Nanobody swaps against the copper resistance protein CopC

The target is the copper resistance protein CopC from a Gammaproteobacteria bacterium: MKSKSFLRFPAVLATLIVSLAAYAHTPLKTSSPAADSTVAQASAIEVEFNGPVRLVRLQVMQGEVEIPTEFSMNPEPVAAYRIDAPDIPAGKITVEWAAIGADGHTLTDTFSFTVDPNAAATAGN

The starting nanobody, numbered sequentially along its chain, is: DVQLVESGGGLVQPGGSLRLSCAASESRSRSTVDAWYRQGPGEQRELVAVIISGGMTFYADSVKGRFTISRDNAKNMVYLLMSNLRPEDTAVYYCNRNLFGPWGQGTQVTVSS

A model of the two together, with the target as the first chain:
Amino acid sequence: MKSKSFLRFPAVLATLIVSLAAYAHTPLKTSSPAADSTVAQASAIEVEFNGPVRLVRLQVMQGEVEIPTEFSMNPEPVAAYRIDAPDIPAGKITVEWAAIGADGHTLTDTFSFTVDPNAAATAGN
Amino acid sequence: DVQLVESGGGLVQPGGSLRLSCAASESRSRSTVDAWYRQGPGEQRELVAVIISGGMTFYADSVKGRFTISRDNAKNMVYLLMSNLRPEDTAVYYCNRNLFGPWGQGTQVTVSS
Repeated sequence: MKSKSFLRFPAVLATLIVSLAAYAHTPLKTSSPAADSTVAQASAIEVEFNGPVRLVRLQVMQGEVEIPTEFSMNPEPVAAYRIDAPDIPAGKITVEWAAIGADGHTLTDTFSFTVDPNAAATAGN
Repeated sequence: DVQLVESGGGLVQPGGSLRLSCAASESRSRSTVDAWYRQGPGEQRELVAVIISGGMTFYADSVKGRFTISRDNAKNMVYLLMSNLRPEDTAVYYCNRNLFGPWGQGTQVTVSS
């Protein structure tokens, strides 16, 4: 008497949980200069969020020294901000930011980039 | 590395006023953003008010027109003047600098009828 095997189970169901974790932790969509990039110069910081936020802090730092910016609060929440900062020096630059999301929660993070005047800018970026 | 100590909380009747104070343990040479948060019983901590460099302010809708954030940079102090208090304003109030931790003990505000 030959019996059929019933031992095979599809292991497909375990993958659904990963998608929900990505939902919770992506407040900043993109920046210019991009995080961890090297640019020849920078005169502005651009940040784009996954949805409208009220940006309440945007500070540009080199070590412990604050670089002046033209940041001011927008009266309305928006998803994209451009902050002029004409005096960004060469070296490692850290941007520290905080925003109020549409749900009223605060979001804060940092990103860094490098200014190297001898770096060749990549066309098409 | 900065310690923030909240004070000025207490028990108050509806419609009353309180002024909260926040003492920072050190001065900074860089600009700062100062904020007040609150956490009611069983609730998440929520933002109440922000004052940024240059003195611009933002308020949660629930407190706009009733609360005023201010600061005295010479004394390294941040204030929250609360007017026309309501029972739903009952919470532990926390000050925060630059909108990230760590958090202090806070000061309890209780508005009871």

All structures and effects described here come from computer prediction, and none from measurement.

What do T32D and M56Y do to the starting binder? Thr32, in CDR1, only grazes target Gln59, while Met56, in CDR2, rests on target Met73. The pair is predicted to be beneficial and gives the template, the best design so far. The binder shifts, Asp32 brushes target Arg57, and Tyr56 stays on Met73. Binder Leu99 gains contact with target Thr106, though binder Ser31 loses some hydrogen bonding. An acid near arginine and a ring against methionine are both plausible gains.

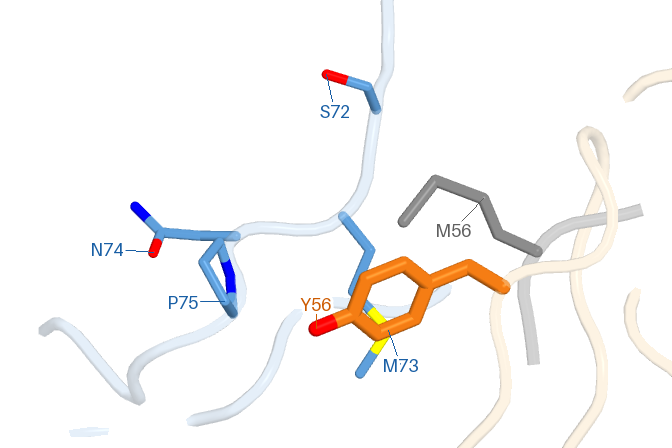
M56Y near target Met73 and Pro75, with the old side chain gray, the new one orange and target residues blue. The close-ups each come from a single predicted structure, whose polar contacts are dashed; the text counts only contacts that most of the models share.

How does the template take V50Y with F58Y? In CDR2, Val50 lightly touches target Ile100, and Phe58 lies against target Arg54 and Ile100. The modelled interaction gets much weaker. No reliable binding position emerges, so any reason is a guess: a bulky ring at 50 and an added hydroxyl at 58 may crowd the same patch.

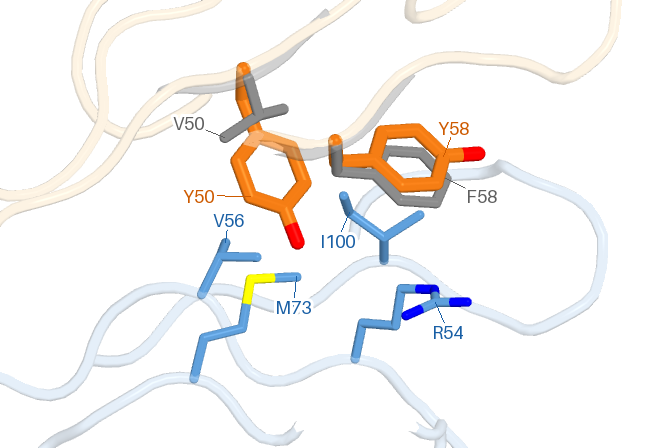
V50Y and F58Y laid onto the template's pose, near target Arg54, Val56 and Ile100.

Can threonine serve in both CDR1 and CDR3, through S31T and L99T? Ser31 sits against target Gln59 and hydrogen-bonds to Glu66, while Leu99 covers target Ala98 and Thr106. The prediction is strongly deleterious. The binder cannot be placed with confidence. Threonine branches close to the backbone, which may cramp position 31, and offers less nonpolar surface at 99.

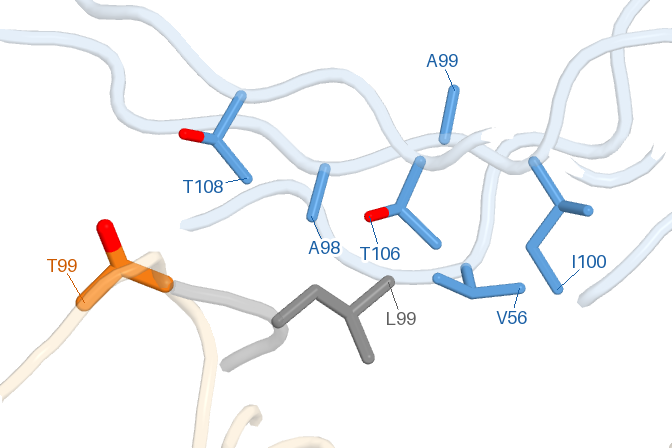
L99T laid onto the template's pose, near target Ala98 and Thr106.

What comes of V33E with L99F? Val33, in CDR1, leans on target Val56, and Leu99 on target Ala98 and Thr106. Together the swaps weaken the modelled interaction. Yet Glu33 forms a salt bridge with target Arg57, and Phe99 extends its reach to target Val56, Arg57 and Thr108. The cost may lie in putting a charge where a nonpolar side chain met Val56, or in binder Ser31 coming away from target Gln59.

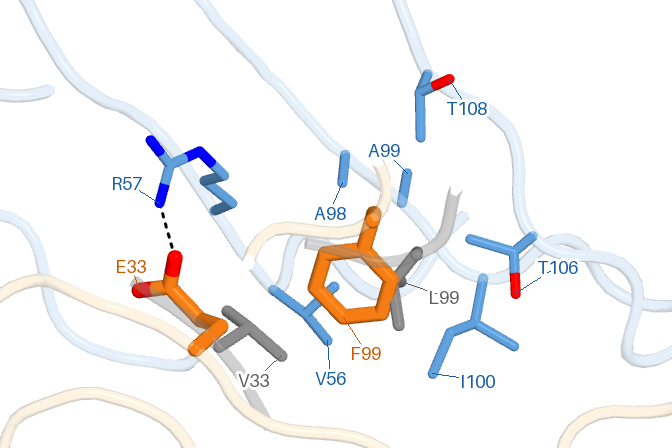
V33E and L99F among target Val56, Arg57, Ala98 and Thr106.

And if V33I is paired with N98D? Val33 touches target Val56, while Asn98, in CDR3, lies along target Arg57 and hydrogen-bonds to it. This trial is predicted to be deleterious. Ile33 reaches both Val56 and Arg57, but Asp98 only skims Arg57 and Thr108. Binder Ser31 also lets go of target Gln59 and Glu66, and Leu99 leaves target Ala98. The neutral amide at 98 may help position the surrounding loops.

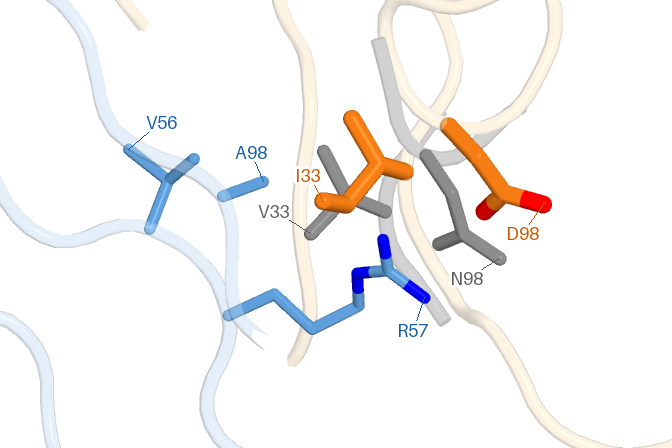
V33I and N98D beside target Val56, Arg57 and Ala98.

How does V33I fare alongside F100R? Val33 rests on target Val56, and Phe100, in CDR3, has only glancing contact with target Thr108. The modelled interaction gets stronger, and both swaps enter the template. Ile33 spans target Val56 and Arg57, and Arg100 forms a salt bridge with target Glu96. That bridge and the added packing probably outweigh the nearby positive charge of Arg57, though their shares cannot be separated.

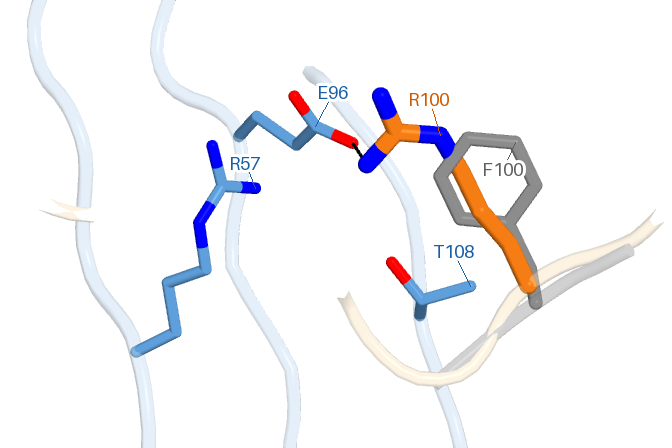
F100R near target Arg57, Glu96 and Thr108.

What happens when R30Q and F58A shorten two side chains? Arg30, in CDR1, lies against target Glu66, and Phe58 against target Arg54 and Ile100. The predicted effect is severely deleterious. The binder adopts a different pose, with Gln30 making no lasting contact and Ala58 moving to target Val56 and Met73. This suggests that the ring, the arginine or both help fix its orientation.

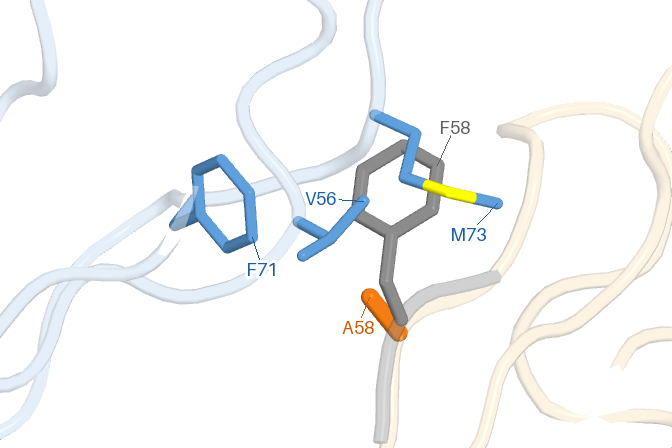
F58A near target Val56, Phe71 and Met73, with the old binder laid onto the new pose.

What about two acids in CDR2, I52D and F58D? Ile52 contacts target Met73, and Phe58 covers target Arg54 and Ile100. The modelled interaction weakens greatly. Asp52 does hydrogen-bond to the Met73 backbone, and Asp58 makes a salt bridge with Arg54, but contact with Ile100 is gone. The new polar bonds probably cannot repay the cost of stripping water from two charges on a largely greasy surface.

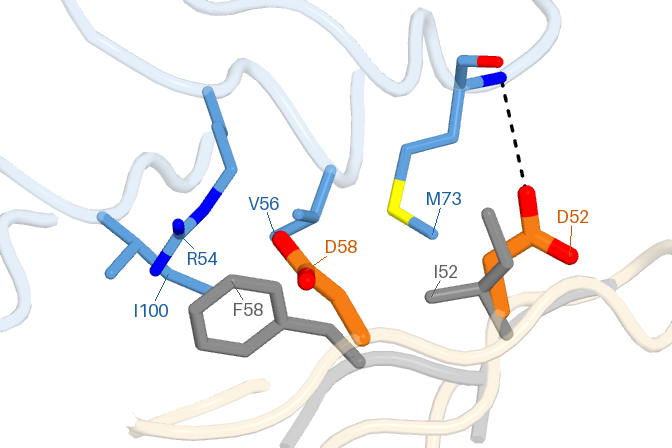
I52D and F58D facing target Arg54, Val56, Met73 and Ile100.

How does CDR1 respond to R30Y with I33Y? Arg30 meets target Glu66, and Ile33 fits against target Val56 and Arg57. The pair is predicted to be highly deleterious. Tyr30 finds no stable partner, and Tyr33 keeps only Val56. The binder shifts, bringing its Val50 onto target Ile100 but pulling Ser31 off target Gln59 and framework Tyr37 off target Thr106. A ring at 33 may be large enough to pry the surfaces apart.

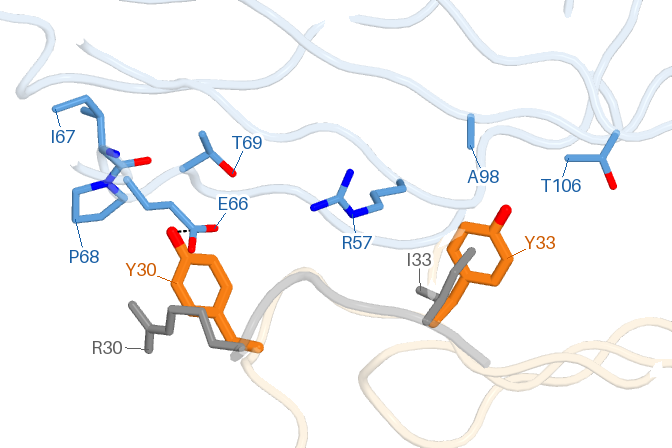
R30Y and I33Y with target Arg57, Glu66, Pro68 and Thr106.

What is the effect of S31N with N98D? Ser31 hydrogen-bonds to target Gln59 and Glu66 and, through a backbone bond, to Arg57, which Asn98 also binds. The modelled interaction gets weaker. Asn31 is left grazing Gln59. Asp98 gains a salt bridge with Arg57 and binder Val50 meets target Ile100, while binder Arg30 replaces Arg100 as the partner of target Glu96 and Leu99 slips off target Ala98. The serine's hydrogen bonds are probably worth more than these gains.

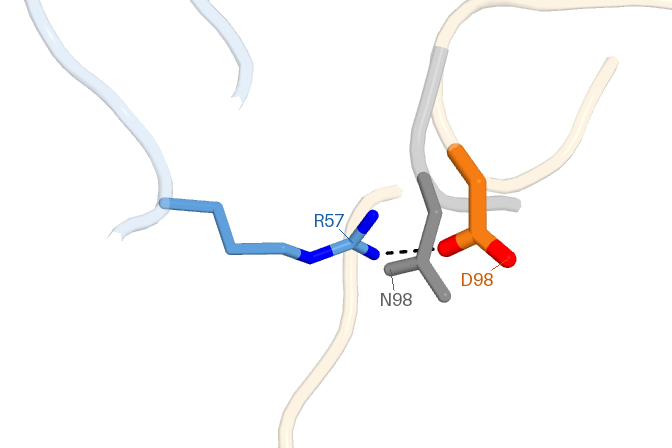
N98D beside target Arg57.

What follows from S31K with L99I? Ser31 links target Arg57, Gln59 and Glu66, and Leu99 sits over target Ala98 and Thr106. A large deleterious effect is predicted. There is no dependable pose to inspect. Lysine may be too long for the serine's place, and isoleucine, though as nonpolar as leucine, branches earlier and may fit differently.

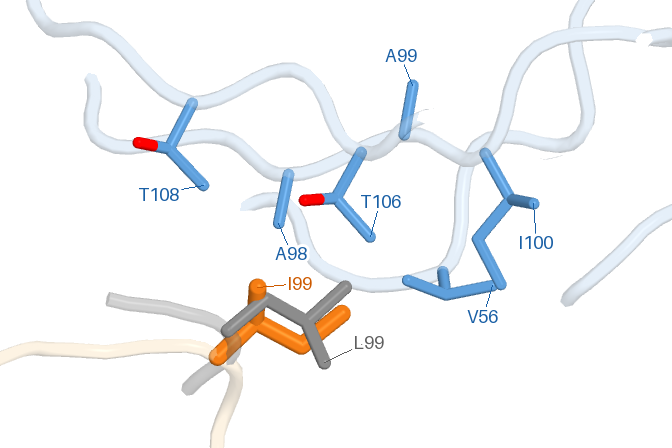
L99I near target Ala98, Thr106 and Thr108.

What do the larger side chains of S31R and F58W bring? Ser31 bonds to target Arg57, Gln59 and Glu66, while Phe58 rests on target Arg54 and Ile100. The modelled interaction becomes far weaker. Arg31 lies along Gln59 and forms a salt bridge with Glu66, and Trp58 adds target Gly104 to the old contacts. These contacts explain little of so large a drop, although the loss of the serine's hydrogen bonds may contribute.

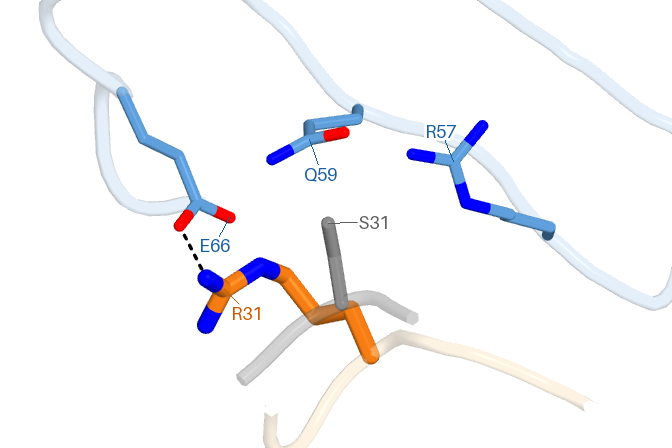
S31R near target Arg57, Gln59 and Glu66.

Where do F58V and L99E lead? Phe58 contacts target Arg54 and Ile100, and Leu99 contacts target Ala98 and Thr106. The combination is strongly deleterious in the prediction. The binder docks differently, with Val58 on target Val56, Phe71 and Met73, and Glu99 beside Ile100 in a salt bridge with Arg54. Replacing two large nonpolar side chains probably removes the anchors of the earlier arrangement.

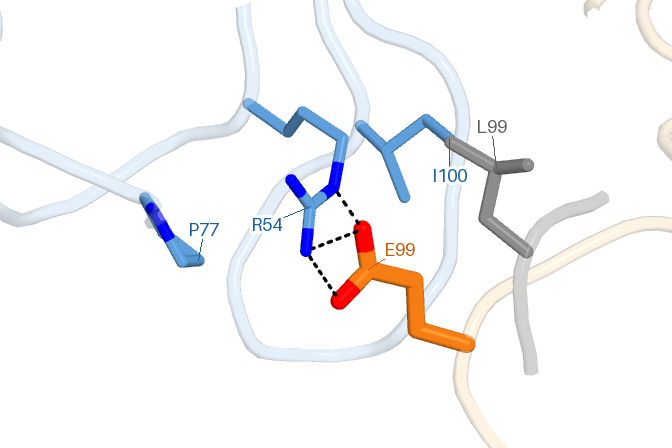
L99E near target Arg54, Pro77 and Ile100, with the old binder laid onto the new pose.

How do two lysines behave, in S31K and F58K? Ser31 hydrogen-bonds with target Arg57, Gln59 and Glu66, and Phe58 leans on target Arg54 and Ile100. The modelled interaction falls off sharply. No trustworthy complex is obtained. Each lysine would bring positive charge near a target arginine, and neither seems able to reproduce the old side chain's fit.

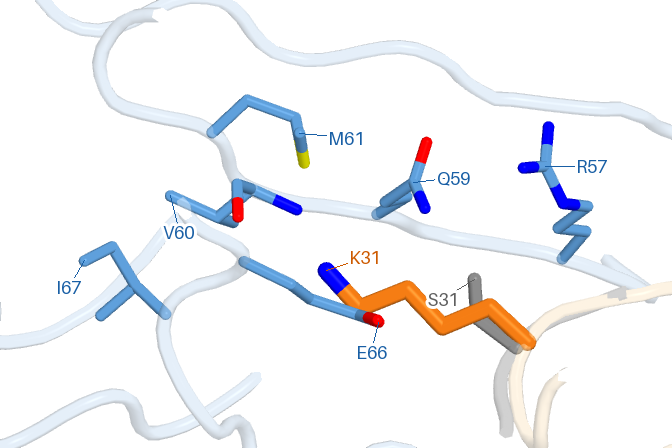
S31K laid onto the template's pose, near target Arg57, Gln59 and Glu66.

What does D32S do together with L99Y? In the current template Asp32 has a salt bridge with target Arg57, and Leu99 lies on target Ala98 and Thr106. These swaps are predicted to be very deleterious. The binder's placement becomes uncertain. Serine cannot pair charges with Arg57, and the tyrosine hydroxyl may be buried without a partner, so either could be responsible.

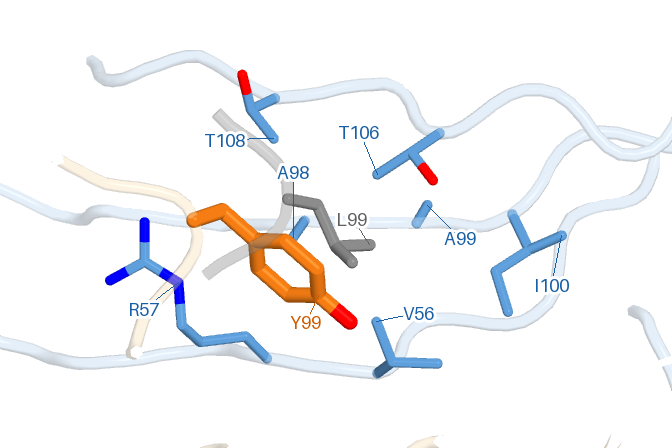
L99Y among target Val56, Arg57, Ala98 and Thr106.

What if D32A and R100T remove two charges? Asp32 pairs with target Arg57, and Arg100, also close to Arg57, pairs with target Glu96. The result is a weaker modelled interaction. Ala32 has no consistent contact, and Thr100 settles on target Thr108. Relief from repulsion by Arg57 apparently does not make up for losing both salt bridges.

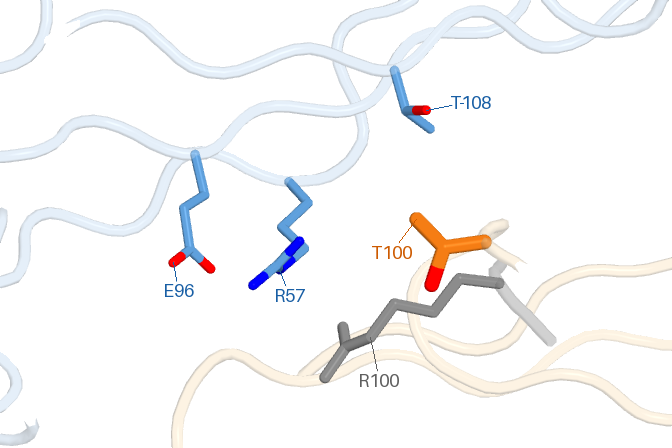
R100T near target Arg57, Glu96 and Thr108.

How do R30G and R100L compare with the two arginines? Arg30 rests against target Glu66, and Arg100 bridges to target Glu96. The predicted effect is deleterious. Gly30 holds on to nothing, and Leu100 lies against target Thr108. As with threonine, that contact seems a poor substitute for pairing with Glu96, though the change at 30 may share the cost.

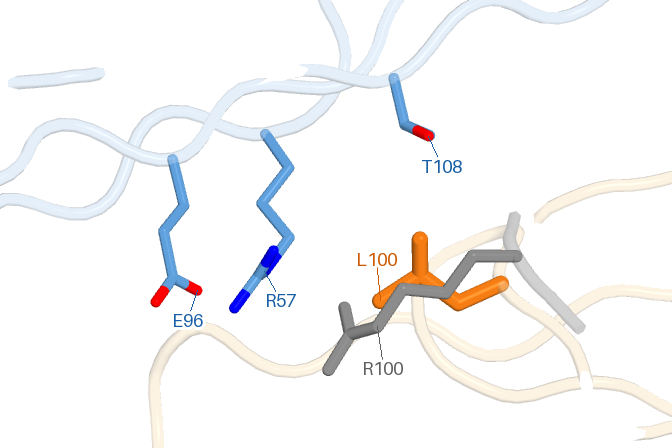
R100L near target Arg57, Glu96 and Thr108.

What results from I33G with L99F? Ile33 touches target Val56 and Arg57, and Leu99 touches target Ala98 and Thr106. The modelled interaction is much weaker. The binder finds no convincing position. Glycine removes all side-chain packing at 33 and may loosen CDR1, a likely cause, since Phe99 did sit in a defined pose when paired with V33E.

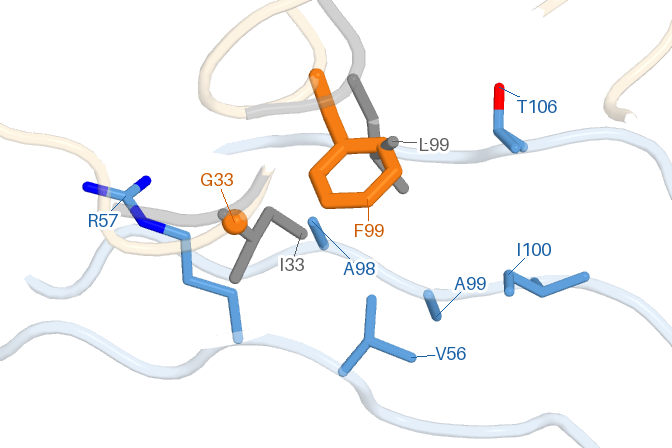
I33G and L99F laid onto the template's pose, near target Val56, Arg57, Ala98 and Thr106.

And what of I52V with L99F? Ile52 rests on target Met73, and Leu99 on target Ala98 and Thr106. The pair is predicted to be beneficial, and both swaps join the template. Val52 touches target Val56 as well as Met73, while Phe99 spreads over target Val56, Ala98, Ala99, Ile100, Thr106 and Thr108. The ring appears to fill this patch more fully than leucine. Its earlier setbacks may reflect the accompanying swaps at 33, though Val52 could also matter here.

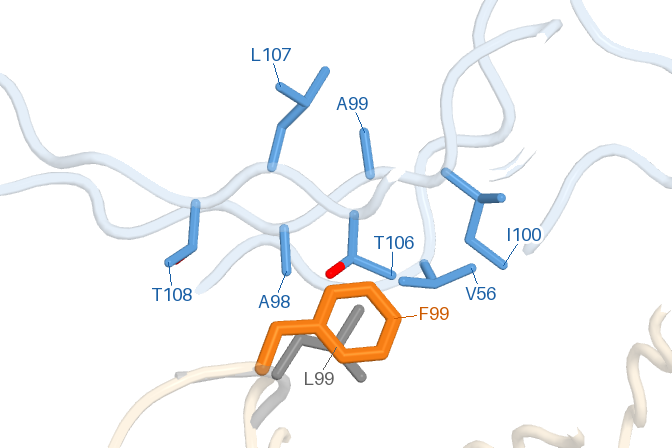
L99F against target Val56, Ala98, Ile100, Thr106 and Thr108.

The best design overall carries T32D, V33I, I52V, M56Y, L99F and F100R. Its interface is predicted with confidence, and its modelled interaction is far stronger than that of the starting binder.

Its sequence is: DVQLVESGGGLVQPGGSLRLSCAASESRSRSDIDAWYRQGPGEQRELVAVIVSGGYTFYADSVKGRFTISRDNAKNMVYLLMSNLRPEDTAVYYCNRNFRGPWGQGTQVTVSS

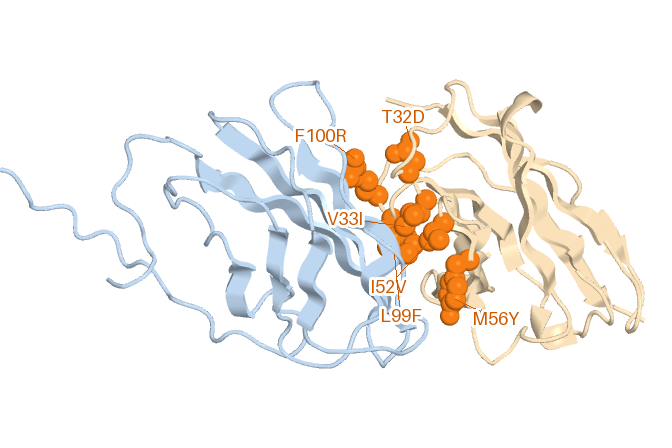
The whole final complex, with the target pale blue, the binder pale orange and side chains that differ from the start as orange spheres.

So what does CopC want from a binder? The predictions favor nonpolar cover for the exposed face of its strands: binder Phe99 over target Val56, Ala98 and Thr106, a medium-sized aliphatic Ile33 against target Val56 and Arg57, and Phe58 on target Arg54 and Ile100. Binder Val52 and Tyr56 enclose target Met73, while framework Tyr37 and Leu47 hold target Thr106. Beside this core they favor a small hydrogen-bonding Ser31 at target Gln59 and Glu66, an acidic Asp32 and a neutral Asn98 for target Arg57, and a basic Arg100 for target Glu96.

The predictions disfavor charges in place of the nonpolar residues, glycine or tyrosine at 33, and small or polar side chains at 99. Every trial that replaces Arg30, Ser31 or Phe58 also fares worse, although the swaps always come in pairs, so individual blame remains an inference. In these models, a new salt bridge does not pay when it comes at the expense of close packing or existing hydrogen bonds.